A minibinder against the methyltransferase RsmD

The starting design was a helical minibinder of 63 residues, set against the 16S rRNA (guanine(966)-N(2))-methyltransferase RsmD from Flavobacteriales, or possibly one domain of it. All structures and binding outcomes described here were estimated by computation, and none has been measured.

Target sequence: MRIISGIKRGQKIIYPKNSNIRPTTDFAKEALFNILNNNYQFSKINVLDLFAGTGNISFEFASRGCKNITCIDINNSIINSLKKSKVKFDFNIKVIQSDALKFLEVCKEDFEIIFCDPPFTFRYYDSIIDKINERNLLKKNGTLIIEHDNNNRFENCYLNKRYGNVNFSFFANE

Starting design: MSMTEEELEELKEKVKDDKKLRRVINRAQMAIKYGDPDDPEQRENLQKLFEKIKKLLEKYRKQ

Modelled complex:
């Protein structure tokens, strides 16, 4: 997997060998960012990546000029990899080791984009959605984007885009 | 009710001073542009957006 566009276009993203990371295809990532680029000026938004993993999504935002990105992951090995990649790419990204729901409970910022791509074993999508809404963590023009497989369906999203087995579901500030 | 992307753009121009209504119109435009018209659930979600637009527009006209 690699950065598709921006100041680090074409650079490969390095991630821990034994992680259960499900890589988003370059095609699906490009399609997602085409939608986002038409609706947001990346240099003027706050982005939260709740299950950052390889940094695939966060590094793409950073390469495209986003200056305010927060990466969350519970896995120490992944956090260490994200910190190394942040230095390698010279990205100004906040990297925080935390449980996603615990972070949402204490977070004091709001965001234009919250991205959520949890591991296959994660069962608490409704809790994520509910906590974001309860704590008003999306700005009025903000969007929660959940990446999921074809086995998950979500009510009350305003857009779902499917690219093979990858889905992006979009939720407004409600 | 059903609205085209062009009709939504024309409406958005008529309600420049209502930021909330314009945001809901923009979401409907995104759903039309990027959504799957053959997916029944996406069609239902788009209809909910049209109903929300209608309600907000009625409120806007009463001002």
């Amino acid at each position: 997997m690699r950065i598709i566009s921006g100041i680090k276009r074409g650079q490969k993203i390095i991630y821990p060998k034994n992680s259960n990371i499900r890589p988003t295809t370059d095609f699906a990532k490009e399609a997602l960012f085409n939608i986002l680029n038409n609706n947001y000026q990346f240099s003027k938004i706050n982005v939260l990546d709740l299950f950052a993993g390889t940094g695939n999504i966060s590094f793409e935002f950073a390469s495209r000029g986003c200056k305010n990105i927060t990466c969350i992951d519970i896995n120490n090995s992944i956090i260490n990899s994200l910190k190394k990649s942040k230095v390698k790419f010279d990205f100004n990204i906040k990297v925080i080791q935390s449980d996603a729901l615990k972070f949402l409970e204490v977070c004091k910022e709001d965001f234009e984009i919250i991205f959520c791509d949890p591991p296959f074993t994660f069962r608490y999508y409704d809790s994520i959605i509910d906590k974001i809404n309860e704590r008003n963590l999306l700005k009025k023009n903000g969007t929660l984007i959940i990446e999921h497989d074809n086995n998950n369906r979500f009510e009350n999203c305003y857009l779902n885009k499917r690219y093979g087995n990858v889905n992006f579901s979009f939720f407004a500030n409600e | 009710m059903s609205m085209t992307e062009e009709e939504l753009e024309e409406l958005k121009e008529k309600v420049k001073d209502d930021k909330k209504l314009r945001r809901v119109i923009n979401r409907a435009q995104m759903a039309i542009k990027y959504g799957d018209p053959d997916d029944p659930e996406q069609r239902e979600n788009l209809q909910k957006l049209f109903e929300k637009i209608k309600k907000l527009l009625e409120k806007y006209r009463k001002q």

The binder met the target with its second and third helices. On the second, Arg23 lay against target Lys140 and Asn141. Arg27 hydrogen-bonded to the Lys140 backbone, rested on Tyr158 and Ala172, and paired with Glu174. Further along, Met30 and Tyr34 reached both a target helix (Ile35, Asn38, Asn39) and a strand (Tyr158 to Lys161). On the third helix, Gln42 and Asn45 hydrogen-bonded to the backbone of target Asn160 and Cys157, respectively. Binder Asp39 and Glu41 formed salt bridges with target Arg153, as did binder Lys52 with target Glu174.

A script chose the swaps, all of them in the binder. Each mutant was built on the running best and compared with it.

(1) On my reading of the prediction, p.Tyr34Asp was a loss for binding. The tyrosine had lain against target Ile35, Leu159 and Lys161, hydrogen-bonding to Asn38 and, through the backbone, to Lys161. With a short, charged aspartate there, the binder could not be placed reliably, which suggested that this design depended on the ring's contacts.

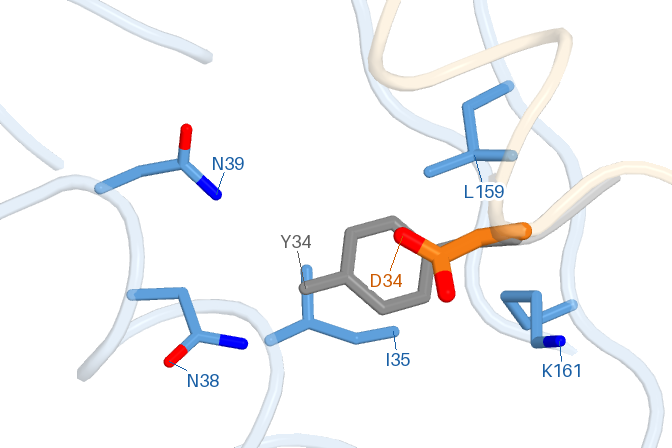
The p.Tyr34Asp swap, with the old side chain in gray, the new in orange, and target Ile35, Asn38, Leu159 and Lys161 in blue. The close-ups each come from a single predicted structure, whose polar contacts are dashed; the discussion ignores those that don't recur across predictions.

(2) With p.Lys19Glu and p.Tyr34Asp in place, the target was predicted to be engaged far worse than by the running best. Again no dependable pose emerged. Binder Lys19 had made no lasting contact, so the contacts did not explain why reversing its charge seemed to deepen the loss seen in mutant 1.

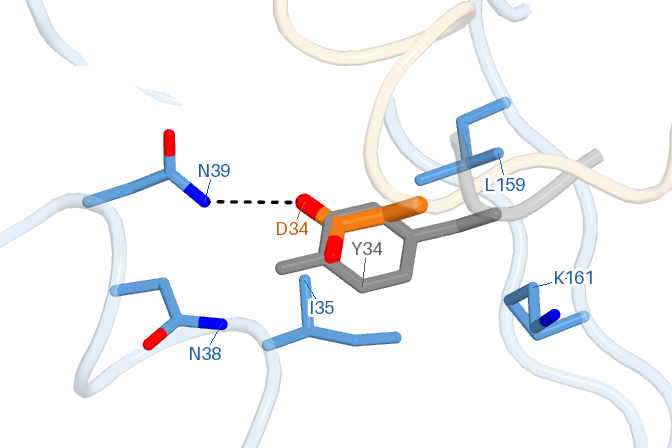
The p.Tyr34Asp swap beside target Ile35, Asn38, Leu159 and Lys161.

(3) In the calculations, p.Tyr34His with p.Asn45Trp appeared to be about neutral. Histidine kept the tyrosine's contacts except the hydrogen bond to target Asn38. Tryptophan moved the hydrogen bond of position 45 from the backbone of target Cys157 to that of Glu155 and spread over Cys157 to Asn160, while binder Asp39 lost its salt bridge to Arg153. Gains and losses may have cancelled, and the starting design was retained.

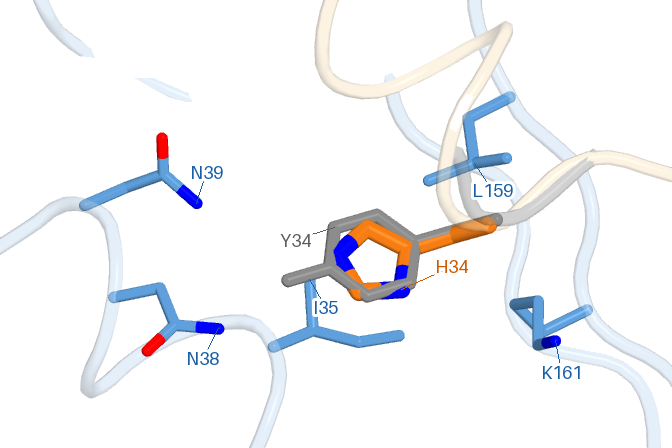
The p.Tyr34His swap among target Ile35, Asn38, Leu159 and Lys161.

(4) Once p.Gln42Glu was present, the binder's hold was expected to loosen greatly. The glutamine had rested on target Asn160 and hydrogen-bonded to its backbone, whereas the mutant had no well-defined position. Glutamate has nearly the same shape but is charged and cannot donate a hydrogen bond, so the cause was probably chemical rather than steric.

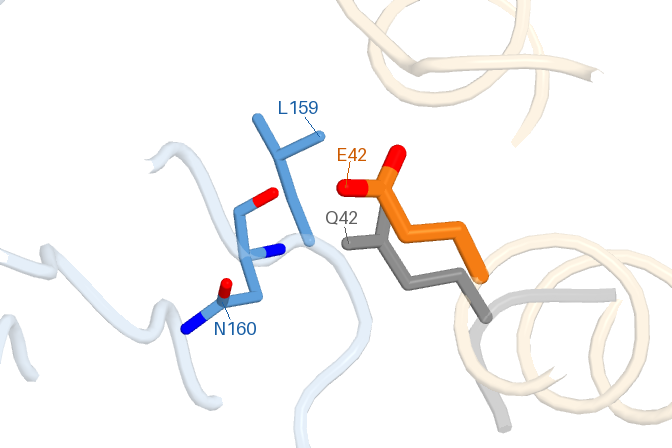
The p.Gln42Glu swap next to target Leu159 and Asn160.

(5) Together, p.Ala31Met and p.Asn45Tyr sharply weakened predicted binding. Ala31 had only grazed target Tyr158 and Leu159, and Asn45 had bonded to the Cys157 backbone; the mutant's placement was uncertain. Since position 45 had accepted tryptophan in mutant 3, crowding by the methionine was plausible, though unproven.

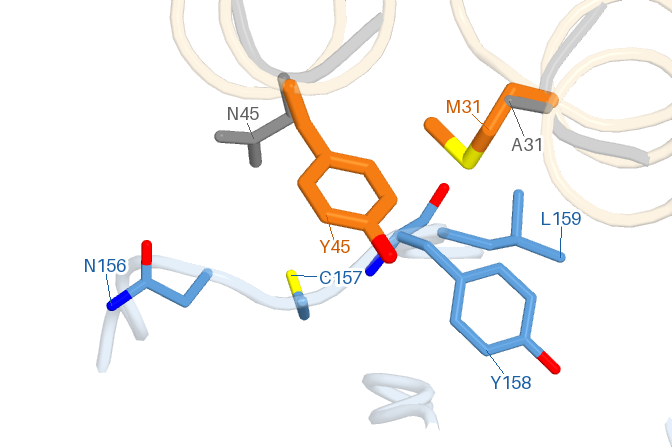
The p.Ala31Met and p.Asn45Tyr swaps, laid onto the earlier design's pose, by target Asn156 to Leu159.

(6) The pair p.Met30Val and p.Tyr34Gly amounted to a major downgrade in computed binding. Met30 had lain against target Asn39 and Tyr158, a helical turn from Tyr34, and no convincing complex formed once both were shortened. Valine and glycine offer less surface and favor helices less, and either effect could have contributed.

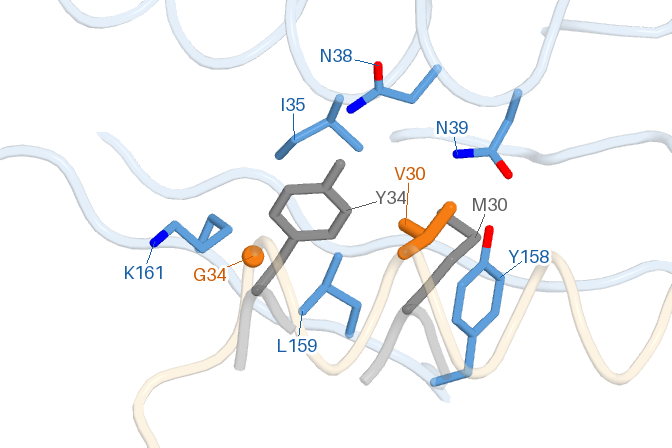
The p.Met30Val and p.Tyr34Gly swaps facing target Ile35, Asn39, Tyr158 and Leu159.

(7) I read p.Met30Tyr with p.Lys33Tyr as a large predicted loss for binding. Stiff rings replaced the flexible Met30, against target Asn39 and Tyr158, and Lys33, which had just brushed Asn38. The binder found no settled pose, perhaps because one or both rings lacked room.

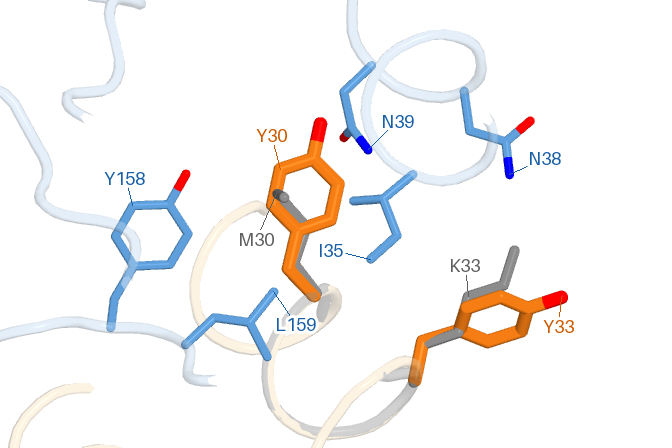
The p.Met30Tyr and p.Lys33Tyr swaps, laid onto the earlier design's pose, near target Asn38, Asn39 and Tyr158.

(8) With p.Arg23Gly and p.Asn26Met in place, the modelled binder engaged the target better than the running best did. Glycine kept only a trace of the arginine's contact with target Lys140 and Asn141. Methionine lightly reached Asn39, Tyr40 and Asn141, where asparagine had skimmed Asn39 alone, and binder Met30 gained contact with Leu159. Removing a positive charge beside Lys140 or adding nonpolar surface may have helped. Both swaps were carried forward.

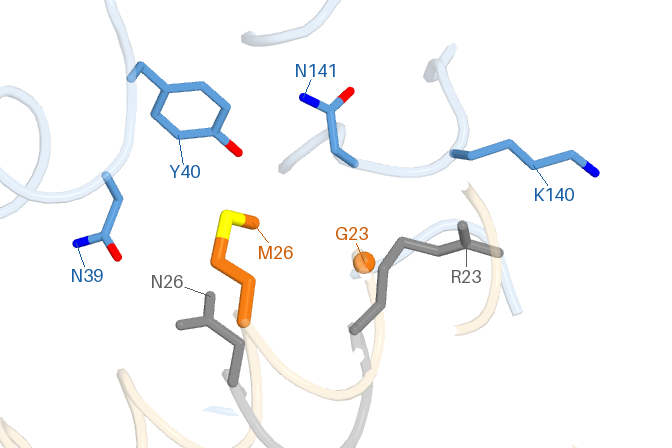
The p.Arg23Gly and p.Asn26Met swaps beside target Asn39, Tyr40, Lys140 and Asn141.

(9) According to the predictions, p.Asn45Gln appeared to boost binding. The side chain gave up its hydrogen bond to the backbone of target Cys157, made one to the backbone of Glu155, and settled against Asn156. An extra methylene presumably let the same amide reach this loop more comfortably. The mutant became the running best.

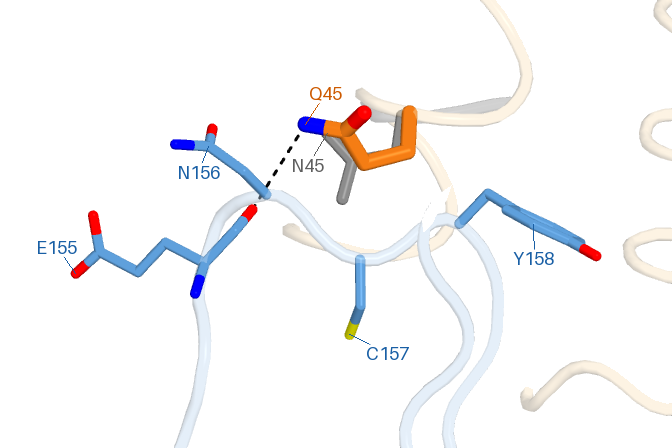
The p.Asn45Gln swap alongside target Glu155 to Tyr158.

(10) With p.Met30Leu and p.Tyr34Phe both present, the hold on the target was expected to slacken considerably. Methionine had by then reached target Asn39, Tyr158, Leu159 and Phe170, but the shorter, branched leucine met only Asn39 and Tyr158. Phenylalanine, lacking a hydroxyl, touched Asn38 without hydrogen-bonding to it, and kept the backbone bond to Lys161 but not the packing. Mutant 3 had tolerated losing the Asn38 bond, which cast some suspicion on the leucine.

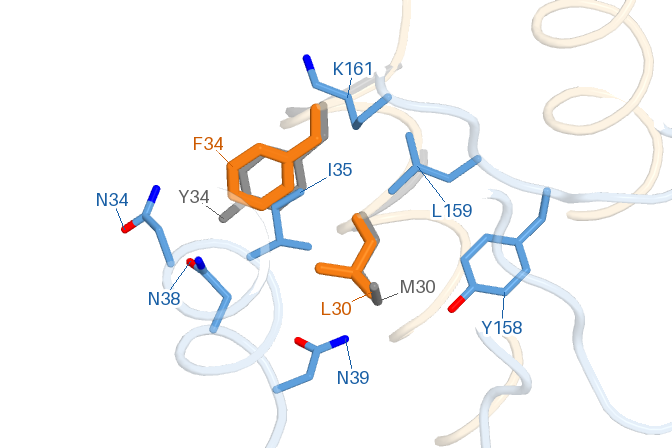
The p.Met30Leu and p.Tyr34Phe swaps amid target Ile35, Asn38, Asn39, Tyr158 and Leu159.

(11) The swaps p.Lys20Thr and p.Ala31Val strengthened predicted binding. Threonine, like the lysine before it, hardly met target Lys140, but valine turned a glancing contact with Tyr158 into real packing, as might suit a small hydrophobic group beside an aromatic ring. Binder Lys19 and Gln45 came to rest on Lys140 and Tyr158, respectively, although Arg27 lost its bond to the Lys140 backbone. Both swaps were kept, their separate effects unknown.

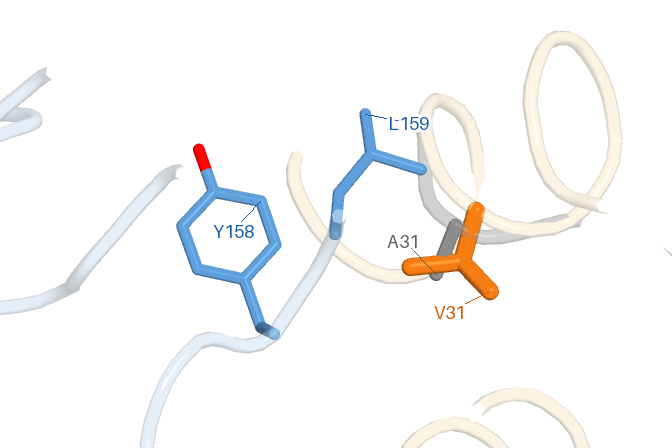
The p.Ala31Val swap next to target Tyr158 and Leu159.

(12) The combination of p.Met30Phe and p.Gln42Arg counted as a severe downgrade in modelled binding. Phenylalanine added target Ile35 and Leu159 but let go of Phe170, and arginine made no lasting contact where glutamine had rested on Leu159. Binder Arg27 and Gln45 gained hydrogen bonds to the target backbone, yet Lys19 left Lys140 and Glu41 lost its salt bridge to Arg153. The larger side chains may have shifted the binder's seating.

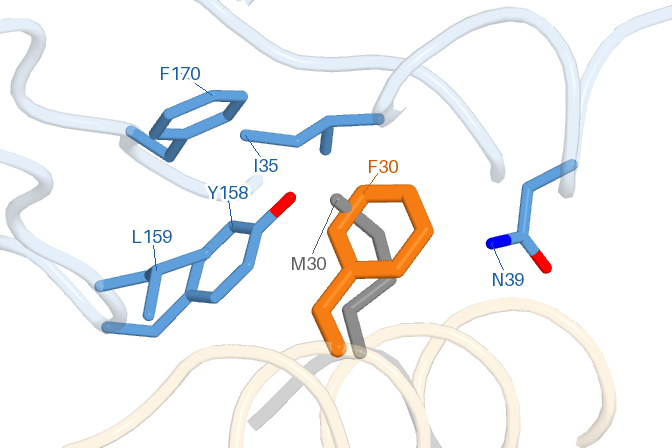
The p.Met30Phe swap among target Ile35, Asn39, Tyr158, Leu159 and Phe170.

(13) As I see the prediction, p.Arg27His with p.Glu41Asn was a heavy loss for binding. Arg27 had stretched across target Tyr158 and Ala172, and Glu41 had paired with Arg153. The replacements were shorter and largely uncharged, and the mutant could not be positioned with confidence. Either change might have been responsible.

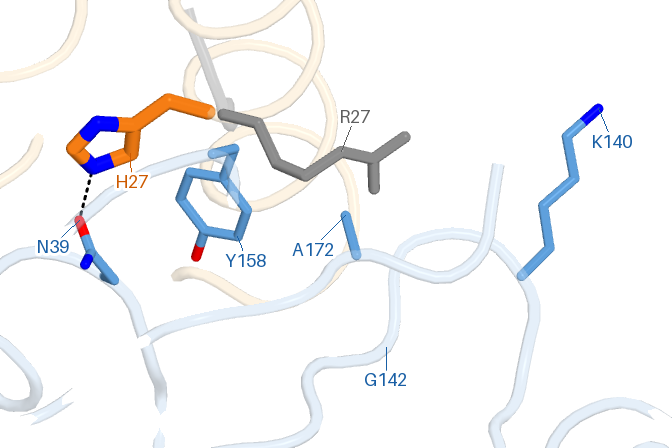
The p.Arg27His swap near target Lys140, Tyr158 and Ala172.

(14) With p.Val31Ile and p.Lys33Thr in place, computed engagement of the target was worse than for the running best. Isoleucine, though larger than valine, only grazed target Tyr158, and threonine lost the lysine's faint contact with Asn38. Binder Lys19 left Lys140 and came near the like-charged Lys139. Poorer fit and charge repulsion were both possible causes.

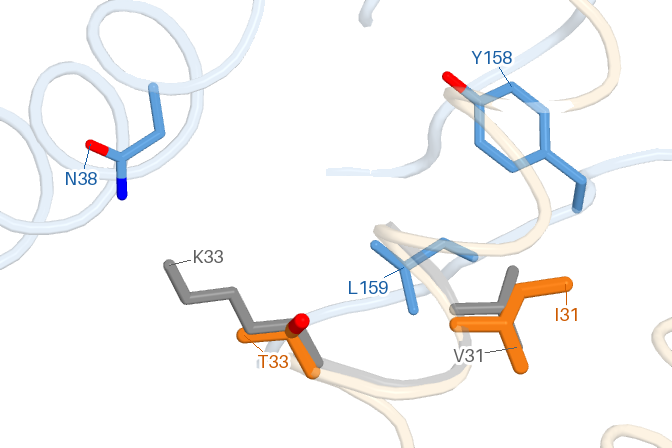
The p.Val31Ile and p.Lys33Thr swaps by target Asn38, Tyr158 and Leu159.

(15) In the models, p.Glu5Tyr with p.Tyr34Asp appeared to improve binding. Position 5, on the first helix, had no steady contact before or after. Aspartate kept only the packing on target Ile35 and the backbone hydrogen bond to Lys161, while binder Met26 settled on Asn141 and Arg27 regained its bond to the Lys140 backbone. The same aspartate had fared badly in mutants 1 and 2, so the intervening swaps or Tyr5 may have made the ring dispensable; the contacts did not settle why. Both swaps were carried forward.

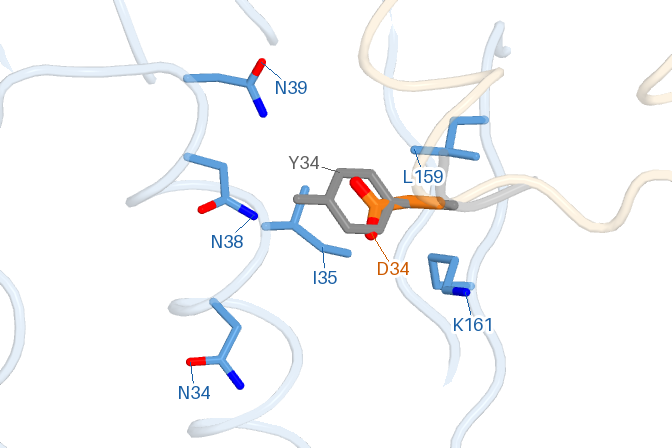
The p.Tyr34Asp swap facing target Ile35, Asn38, Leu159 and Lys161.

(16) Given p.Arg27Gly, the binder's hold was predicted to loosen drastically. The swap removed the side chain that had bonded to the backbone of target Lys140 and lain over Tyr158 and Ala172, and no reliable pose remained. Coming alone, it pointed to Arg27 as an anchor, though glycine may also have destabilized the helix.

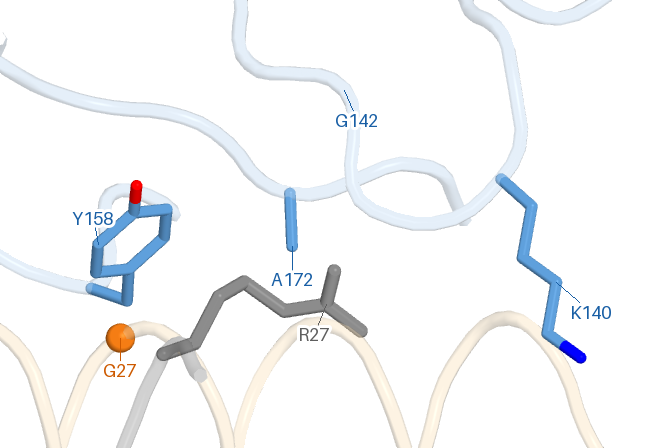
The p.Arg27Gly swap near target Lys140, Gly142, Tyr158 and Ala172.

(17) Jointly, p.Met30Tyr and p.Pro40Ser greatly weakened predicted binding, leaving the binder's position unresolved. Met30 had fitted against target Asn39, Tyr158 and Phe170, whereas Pro40, on the third helix, had made no lasting contact. The resemblance to mutant 7 implicated the tyrosine, although an effect of serine on the fold could not be excluded.

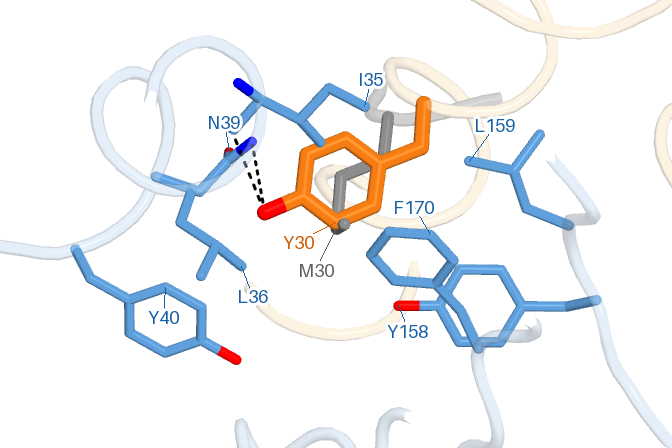
The p.Met30Tyr swap amid target Ile35, Asn39, Tyr158 and Phe170.

(18) The swap p.Arg27Leu is best thought of as a steep downgrade in computed binding. No trustworthy pose replaced the arginine's contacts with target Lys140, Tyr158 and Ala172. Leucine suits helices and offers nonpolar surface, so this result, with those for glycine and histidine, suggested a need for arginine's length and its charged, hydrogen-bonding tip.

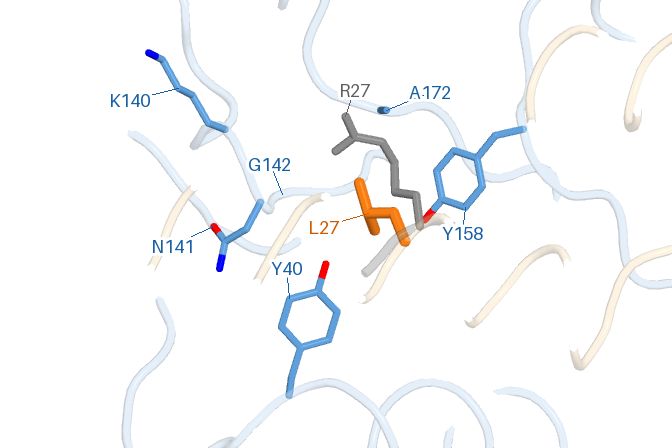
The p.Arg27Leu swap beside target Lys140, Asn141, Tyr158 and Ala172.

(19) To my eye, p.Gly23Lys with p.Gln45Asp was a large loss for predicted binding. Gly23 had sat just within reach of target Lys140 and Asn141, and Gln45 had rested on Tyr158; the mutant had no secure placement. Lysine restored a positive charge near Lys140, and aspartate brought a negative one toward Glu155, so repulsion at either site was conceivable.

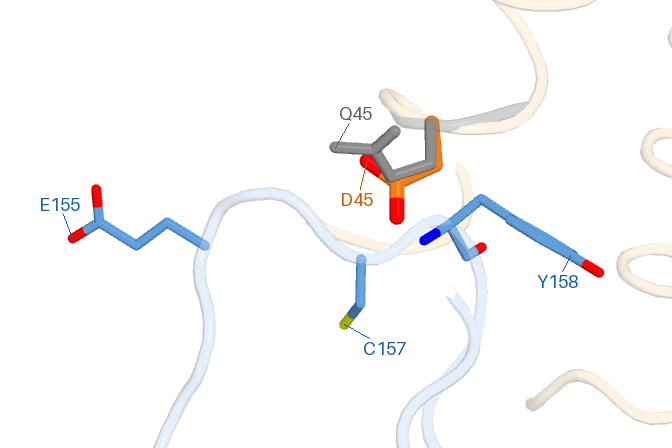
The p.Gly23Lys and p.Gln45Asp swaps, laid onto the earlier design's pose, with target Glu155, Cys157 and Tyr158.

The best design overall was mutant 15, which had a confidently modelled interface and was predicted to bind far better than the start. It carried p.Glu5Tyr, p.Lys20Thr, p.Arg23Gly, p.Asn26Met, p.Ala31Val, p.Tyr34Asp and p.Asn45Gln.

Final design: MSMTYEELEELKEKVKDDKTLRGVIMRAQMVIKDGDPDDPEQREQLQKLFEKIKKLLEKYRKQ

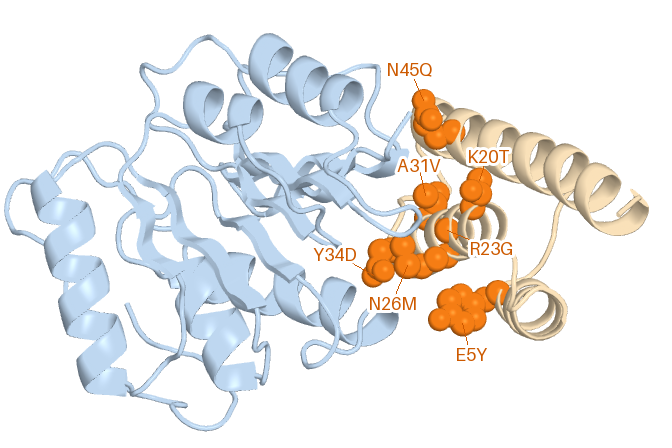
The whole final complex, with the target in pale blue, the binder in pale orange and the side chains that differ from the start as orange spheres.

The predictions favored a binder gathered around target Tyr158, which met Arg27, Met30, Val31 and Gln45. Position 27 called for arginine, reaching the Lys140 backbone, and position 45 did better with glutamine than with asparagine. Position 30 seemed to prefer flexible methionine and position 31 a compact valine, although their alternatives always came with other swaps. Around this core, the favored design placed binder Met26 against target Asn39, Tyr40 and Asn141, Lys19 against Lys140, a neutral Gln42 against Leu159, and an acidic Glu41 opposite Arg153. Position 34 depended on context: aspartate was accepted only in the later design, where it kept the backbone bond to target Lys161.

The predictions argued most directly against replacing Arg27 or putting an acid at position 42. More tentatively, they disfavored rings or branched side chains at 30, anything larger than valine at 31, a positive charge at 23 and a negative one at 45.